# Fitting an antibody to an acidic face of RimM

A surface rich in aspartate and glutamate is awkward to bind. Its carboxylates are well solvated, so a binder that covers them must repay the loss of water with hydrogen bonds or opposite charges. The PRC barrel domain of ribosome maturation factor RimM from Parvibaculum lavamentivorans poses this problem, with acidic strands and loops interrupted by arginines and small nonpolar patches.

Target sequence: EEGWYYADLIGLRAVGLDGRDYGRIAGVENFGAGDLLEIAPAEGGQTVLMGFTDENVPEVDIAGGRVVIDPPAGT

Starting antibody Fv: VH: QVQLVQSGAEVKKPGASVKVSCKASGYTSTSRLMNWMRQAPGQGLEWMGWINITKGKKTYADKFQGRVTFTLDTSISTAYMELSRLRSDDTAVYYCARFNLLGGIGFAYWGQGTLVTVSS VL: DVVMTQSPLSLPVTLGQPASISCRSSQSLLNANGDTSLHWYLQKPGQSPQLLIYLASNRASGVPDRFSGSGSGTDFTLKISRVEAEDVGVYYCMQPYELPYTFGQGTKLEIK

Computed backbone of the complex, before any changes:
Amino acid sequence: EEGWYYADLIGLRAVGLDGRDYGRIAGVENFGAGDLLEIAPAEGGQTVLMGFTDENVPEVDIAGGRVVIDPPAGT
Amino acid sequence: QVQLVQSGAEVKKPGASVKVSCKASGYTSTSRLMNWMRQAPGQGLEWMGWINITKGKKTYADKFQGRVTFTLDTSISTAYMELSRLRSDDTAVYYCARFNLLGGIGFAYWGQGTLVTVSS
Amino acid sequence: DVVMTQSPLSLPVTLGQPASISCRSSQSLLNANGDTSLHWYLQKPGQSPQLLIYLASNRASGVPDRFSGSGSGTDFTLKISRVEAEDVGVYYCMQPYELPYTFGQGTKLEIK
């Protein structure tokens, strides 16, 4: 979205629609089929990837230090 | 800029349901989450939940779980809040709102409010 | 749930004088990037709420510089350096830090 860069997302909290803490944004990757949002869980372990789309990421709040995510089913 | 226009005031009996509409127009640079709040007469504001207007997935505040339903009609850019099994303490002004805090520019868009009166 | 407590609940002020409103949260609203997730709204008579201050201290677009916010953690203050007639209404603090979003009880500012 206009007014911010993908680098601005690194380290922001990823919070689900229901308030669940998914961890922190580790990066935004593009493997040729669109951007993927990479989230590192707070407890560690394998990162989670999801499509970086309006429907999966309904709110980006750089100043508030978080993004709200609505991950696809089975994430 | 975004404008949110809500449906008109309603008078209901206890046990009935009410469905409030919220039509959005204008630019869509704001959050894609539509929030619903209410304000009982002479009282403060209470968050009821929100809906992802792109996917239709919603979260309800626990207090309203089981009685409230959020829906969308994307063809007319309209969100709906339906509250069932009304009781007198549901009398309130109901608001839809979209927030935008991106880029250090803070503003919020609220509908004009819809008074729902529940009287026995 | 995060409980937001405002004081005073009623604030009569002489035109041209300063005003101060306190808000306290039941838990810290400090997020990981160092910002504080606390907003202030004004609801003027007969109107919807309008955003005044976001993230404790930033004025929203179009808000006069006589409004300022301060505080961190759990203790927050909204100040009006010189109250004007159009400042009449109910002021709310609000936390979007965690769900459910919660508001303070409101502070009704009146010109006495």

Structures and outcomes here are computational: a prediction, not an assay, decides each verdict. Each round compares a variant with the current lead, initially the starting design. Antibody residues are marked heavy or light and numbered sequentially along each chain.

## Round 1: light N33Y

Light N33Y is predicted to destabilize the complex. In CDR-L1, the asparagine hydrogen-bonds to the backbone of target I62. Tyrosine may be too long to do the same, but the variant cannot be placed reliably, so its contacts are unknown. The starting design stays.

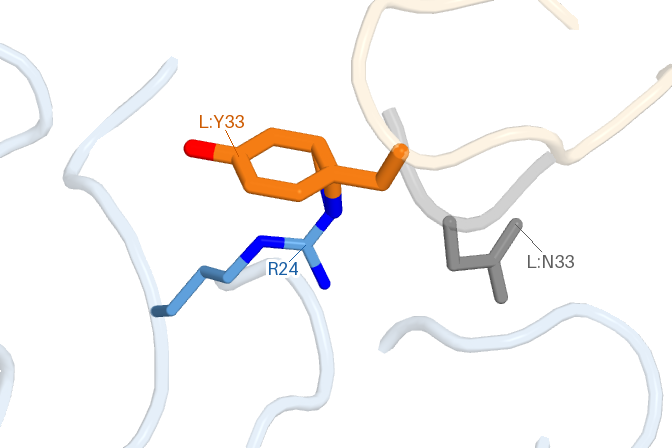
Light N33Y near target R24, with the old binder overlaid on the new pose, the old side chain gray, the new one orange and the target blue. Here and below, any dashes link polar atoms that lie close in one sampled model; some don't hold up in repeat predictions, and the text doesn't count them.

## Round 2: heavy F107L

Heavy F107L probably impairs predicted binding. This CDR-H3 phenylalanine has no persistent contact with the target, and the leucine variant has no dependable pose, so contacts do not explain the result. The edit is dropped.

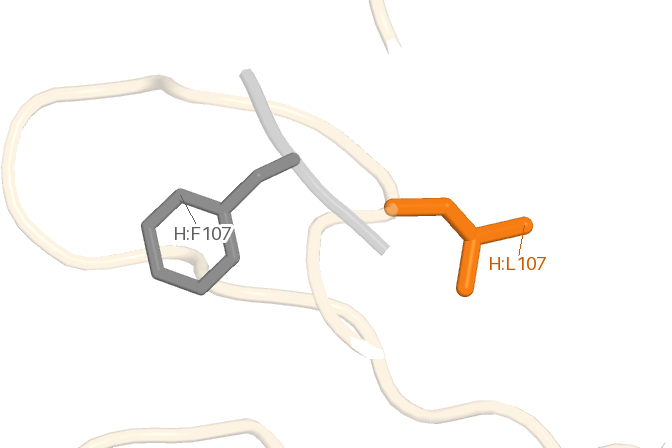
Heavy F107L, with no target residue close enough to draw.

## Round 3: heavy I105S/light P96Y

With heavy I105S/light P96Y in place, predicted binding is far stronger than for the current lead. Heavy I105 in CDR-H3 has no lasting target contact, and light P96 in CDR-L3 only grazes target R66. Both replacements hydrogen-bond to target D61, and the tyrosine also rests against target R66. Next door, light Y97 gains a backbone hydrogen bond to target R13.

Hydroxyl groups are good partners for a carboxylate, which plausibly explains the gain, though neither edit can be credited alone. Both are carried forward.

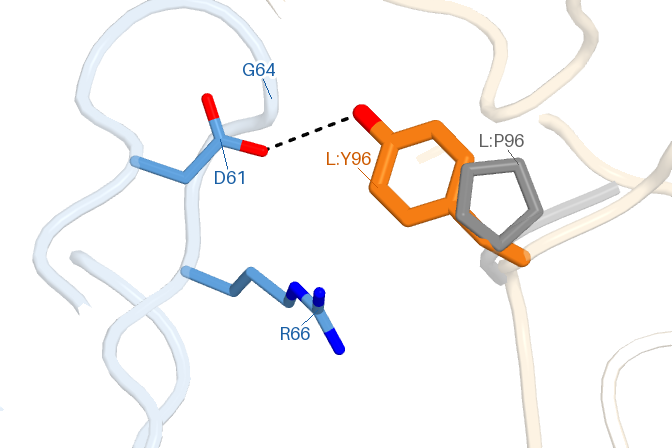
Light P96Y with target D61, G64 and R66.

## Round 4: heavy R32N/L33H

Heavy R32N/L33H greatly reduces modelled target engagement. In CDR-H1, heavy R32 forms a salt bridge with target D54 and pairs backbones with target P58, while heavy L33 lies against target P58, E59 and V68.

The variant sits differently, with the asparagine hydrogen-bonding to target E38 and T47 and the histidine to the backbone of target T47. Losing a charge and a nonpolar contact together appears to unseat the original pose. Neither edit is kept.

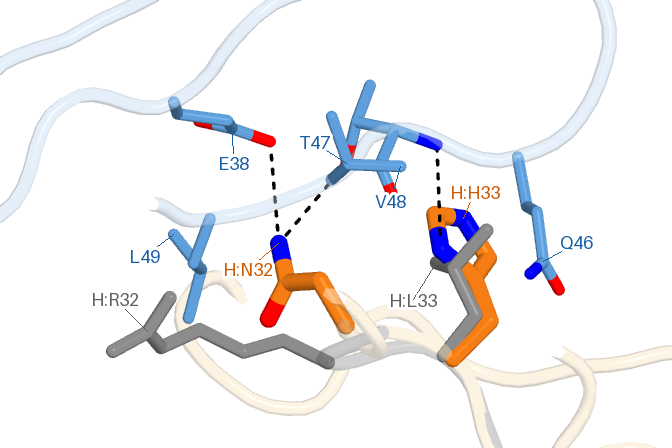
Heavy R32N/L33H with target E38, Q46, T47, V48 and L49, the old binder overlaid on the new pose.

## Round 5: heavy S31R

Heavy S31R makes the computed complex less stable. The CDR-H1 serine hydrogen-bonds to target E59, whereas arginine forms salt bridges with target E2 and D54. Meanwhile heavy R32 loses its own bridge to target D54 and its packing against target P58. The neighbouring arginines may compete, so added positive charge need not help even on an acidic surface. Serine stays.

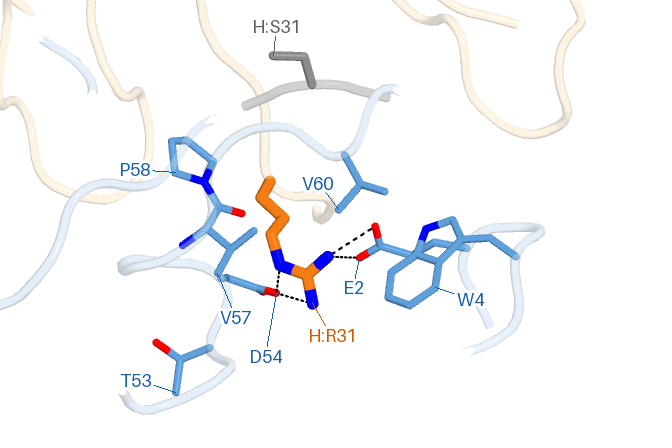
Heavy S31R with target E2, D54, V57 and P58, the old binder overlaid on the new pose.

## Round 6: light N33Y/L55F

Light N33Y/L55F is expected to make little difference to binding. In the current lead, light N33 only skims the target's I62 to G65 segment. Tyrosine reaches target R13 and R24 and hydrogen-bonds to the backbone of target G23. In CDR-L2, however, leucine's packing against target A63 and G64 dwindles to a glancing contact for phenylalanine, and light N31 and Y96 lose hydrogen bonds. Gains and losses seem to cancel, and the pair is set aside.

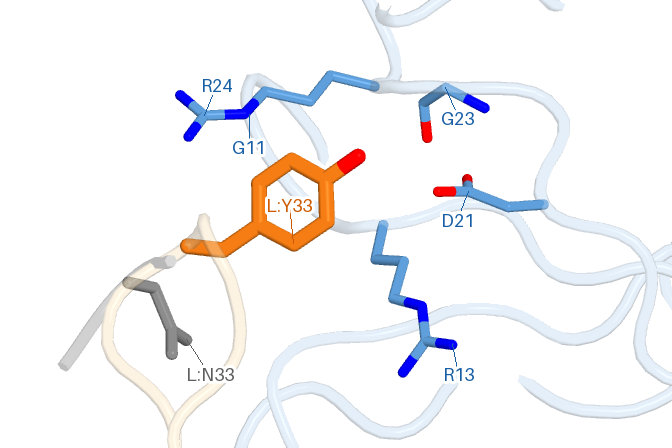
Light N33Y with target R13, G23 and R24, the old binder overlaid on the new pose.

## Round 7: heavy K57M/G104R

With heavy K57M/G104R in place, predicted binding is about the same as for the current lead. In CDR-H2, methionine stays against target D70 but gives up lysine's salt bridge to it and its contact with target L17. In CDR-H3, glycine brushes target D61 and A63, while arginine finds no consistent partner. The salt bridge may be dispensable, although new hydrogen bonds elsewhere could mask its loss. Neither edit is adopted.

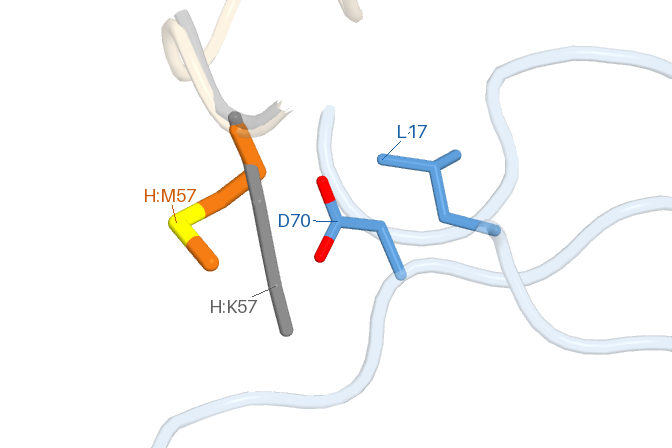
Heavy K57M with target L17 and D70.

## Round 8: heavy R32E

Heavy R32E sharply reduces predicted engagement. Arginine pairs with target D54, and glutamate would put a like charge in its place. Repulsion is a reasonable inference, though the variant's pose is too uncertain to show it. Round 4, which also removes this arginine, is consistent with its importance. Arginine stays.

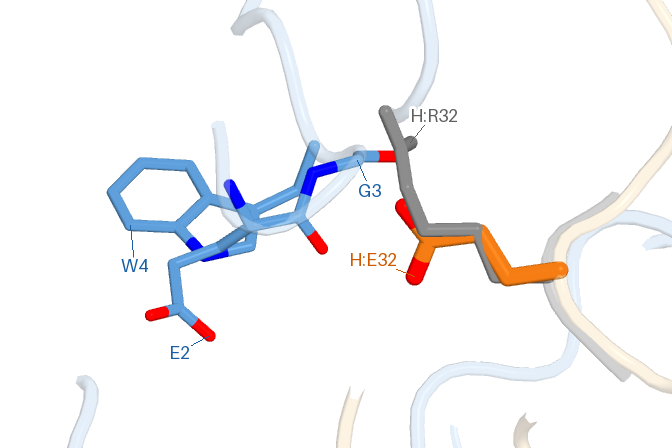
Heavy R32E with target E2, G3 and W4, the old binder overlaid on the new pose.

## Round 9: heavy S31W/light Y101Q

Heavy S31W/light Y101Q is predicted to destabilize the complex severely. It replaces the serine that hydrogen-bonds to target E59 and the CDR-L3 tyrosine that hydrogen-bonds to target R66. No trustworthy pose emerges, and the loss cannot be divided between the edits. Both are dropped.

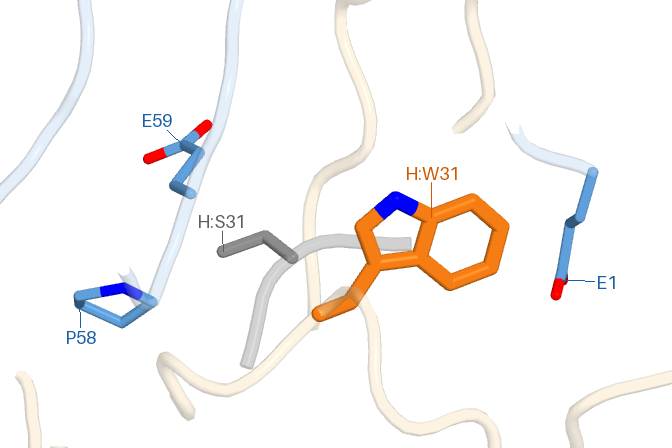
Heavy S31W with target E1, P58 and E59.

## Round 10: light D35F

Light D35F is expected to improve binding. The CDR-L1 aspartate hardly reaches target A63, whereas phenylalanine lies against target G64 and G65, where the lack of side chains leaves the backbone accessible. Heavy L101 gains contact with target V60, although light Y96 loses its hydrogen bond to target D61. The benefit could come from packing or from removing a negative charge near an acidic target. This variant becomes the current lead.

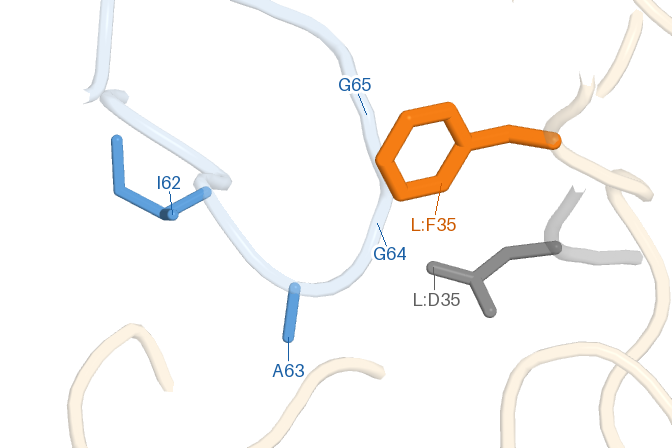
Light D35F with target I62, A63, G64 and G65.

## Round 11: heavy T59I

With heavy T59I in place, modelled binding roughly matches the current lead. This CDR-H2 position trades a hydrogen bond to the backbone of target L17 for packing against target L17 and D18. The exchange looks even, and threonine is retained.

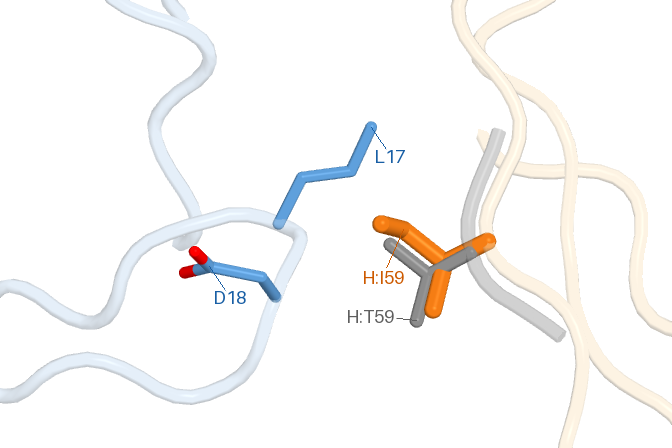
Heavy T59I with target L17 and D18.

## Round 12: heavy T54Y

Heavy T54Y leaves predicted engagement comparable to the current lead. The CDR-H2 threonine touches target E55, and the larger tyrosine also covers target D54. Heavy R32 switches its salt bridge from target D54 to E2, and heavy K55 loses its bridge to target D70. Those changes may offset the added packing. The edit is not kept.

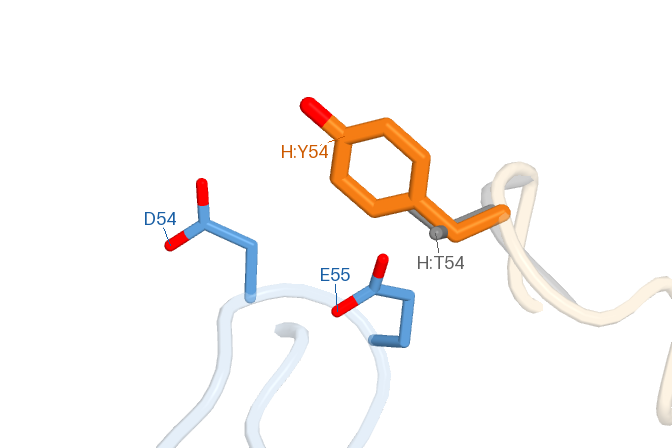
Heavy T54Y with target D54 and E55.

## Round 13: heavy K55N/L101F

Heavy K55N/L101F strongly destabilizes the modelled complex. In CDR-H2, lysine hydrogen-bonds to target N56 and engages both the backbone and the charge of target D70. The shorter, neutral asparagine still hydrogen-bonds to target D70, but loses the salt bridge and the link to target N56. In CDR-H3, leucine spans target E59, V60 and D61, while phenylalanine misses the valine. Either edit could be responsible, and both are dropped.

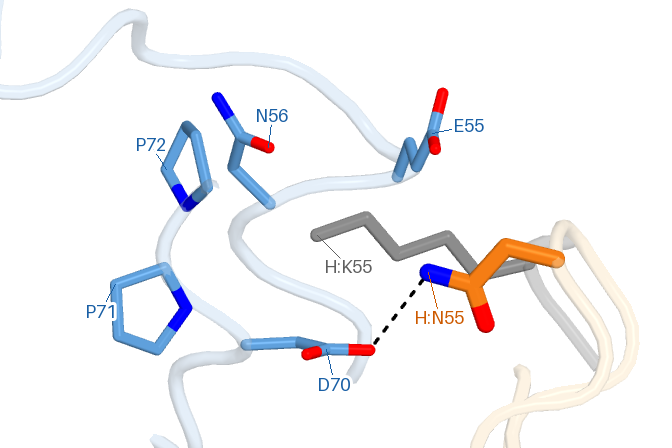
Heavy K55N with target E55, N56 and D70.

## Round 14: heavy S31M

Heavy S31M is expected to impair binding. Methionine gives up serine's hydrogen bond to target E59 without finding a stable contact, and heavy R32 loses its backbone pairing with target P58. Taken with the arginine and tryptophan variants, this suggests that the position suits a small polar side chain. Serine remains.

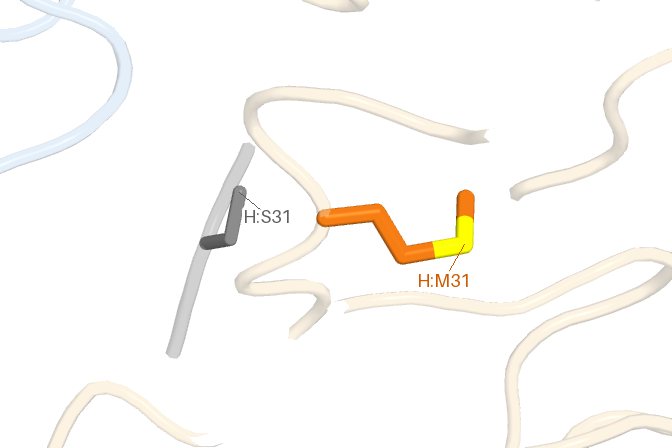
Heavy S31M, the old binder overlaid on the new pose, with no target residue close enough to draw.

## Round 15: heavy L101I

With heavy L101I in place, predicted binding is weaker than for the current lead. Isoleucine keeps contact with target E59 and D61 but, like phenylalanine in round 13, loses target V60. Leucine and isoleucine are the same size and differ in branching, so shape seems to matter beyond hydrophobicity. Leucine stays.

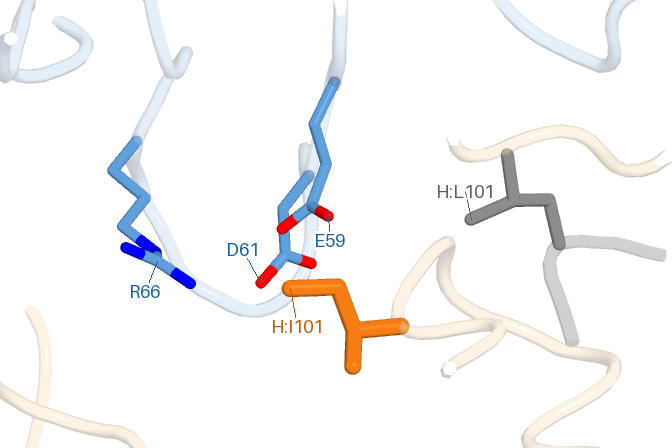
Heavy L101I with target E59, D61 and R66, the old binder overlaid on the new pose.

## Round 16: heavy N52L

Heavy N52L reduces computed target engagement. The CDR-H2 asparagine hydrogen-bonds to target D70 and the backbone of target E55 while resting on target P58. Leucine touches target L17 and P58, but its side chain cannot hydrogen-bond. The added nonpolar contact apparently fails to repay that loss, and the edit is dropped.

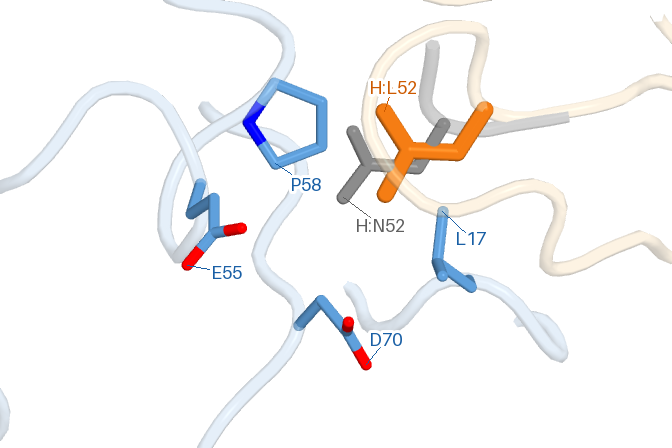
Heavy N52L with target L17, E55, P58 and D70.

## Round 17: light F35N

Light F35N is predicted to stabilize the complex. The ring's packing against target G64 and G65 gives way to a hydrogen bond with the backbone of target A63, and light Y96 regains its bond to target D61.

Phenylalanine and asparagine both outrank the original aspartate, which suggests that shedding the charge matters more than adding bulk. Asparagine resembles aspartate in shape but can donate a hydrogen bond. The edit is kept.

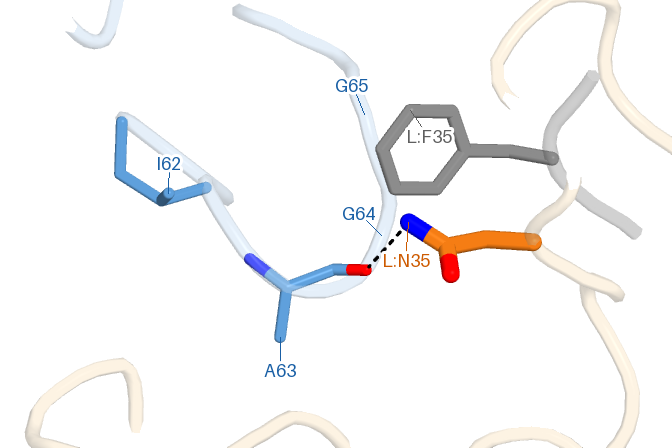
Light F35N with target I62, A63, G64 and G65.

## Heavy I105S/light D35N/light P96Y together

The best design of the series carries heavy I105S with light D35N/P96Y. It is predicted to bind far better than the start, and its interface is modelled with confidence.

Final sequence: VH: QVQLVQSGAEVKKPGASVKVSCKASGYTSTSRLMNWMRQAPGQGLEWMGWINITKGKKTYADKFQGRVTFTLDTSISTAYMELSRLRSDDTAVYYCARFNLLGGSGFAYWGQGTLVTVSS VL: DVVMTQSPLSLPVTLGQPASISCRSSQSLLNANGNTSLHWYLQKPGQSPQLLIYLASNRASGVPDRFSGSGSGTDFTLKISRVEAEDVGVYYCMQYYELPYTFGQGTKLEIK

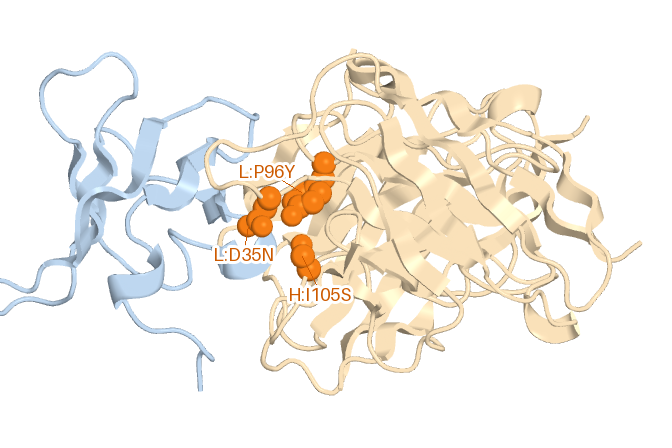
The whole final complex, with the target pale blue, the binder pale orange and the side chains that differ from the start as orange spheres.

## What this target wants from a binder

The predictions favor well-placed partners for the target's carboxylates. These are a small hydroxyl at heavy 31 for target E59, arginine at heavy 32 for target D54, and asparagine at heavy 52 for target D70, probably supported by lysine at heavy 55. Serine at heavy 105 and tyrosine at light 96 are favored as a pair around target D61.

They also favor leucine at heavy 101 along target E59 to D61, and a neutral amide at light 35 facing the backbone of target A63. Heavy L33 and W50 cover the nonpolar patch of target L17, P58 and V68, though neither is varied alone. Heavy 54, 57 and 59 appear more tolerant.

The predictions argue against acidic residues at heavy 32 or light 35, bulky ones at heavy 31, altered branching at heavy 101, and trading the hydrogen bonds of heavy 52 for nonpolar packing. On this surface, a new contact has to be weighed against what it costs its neighbours.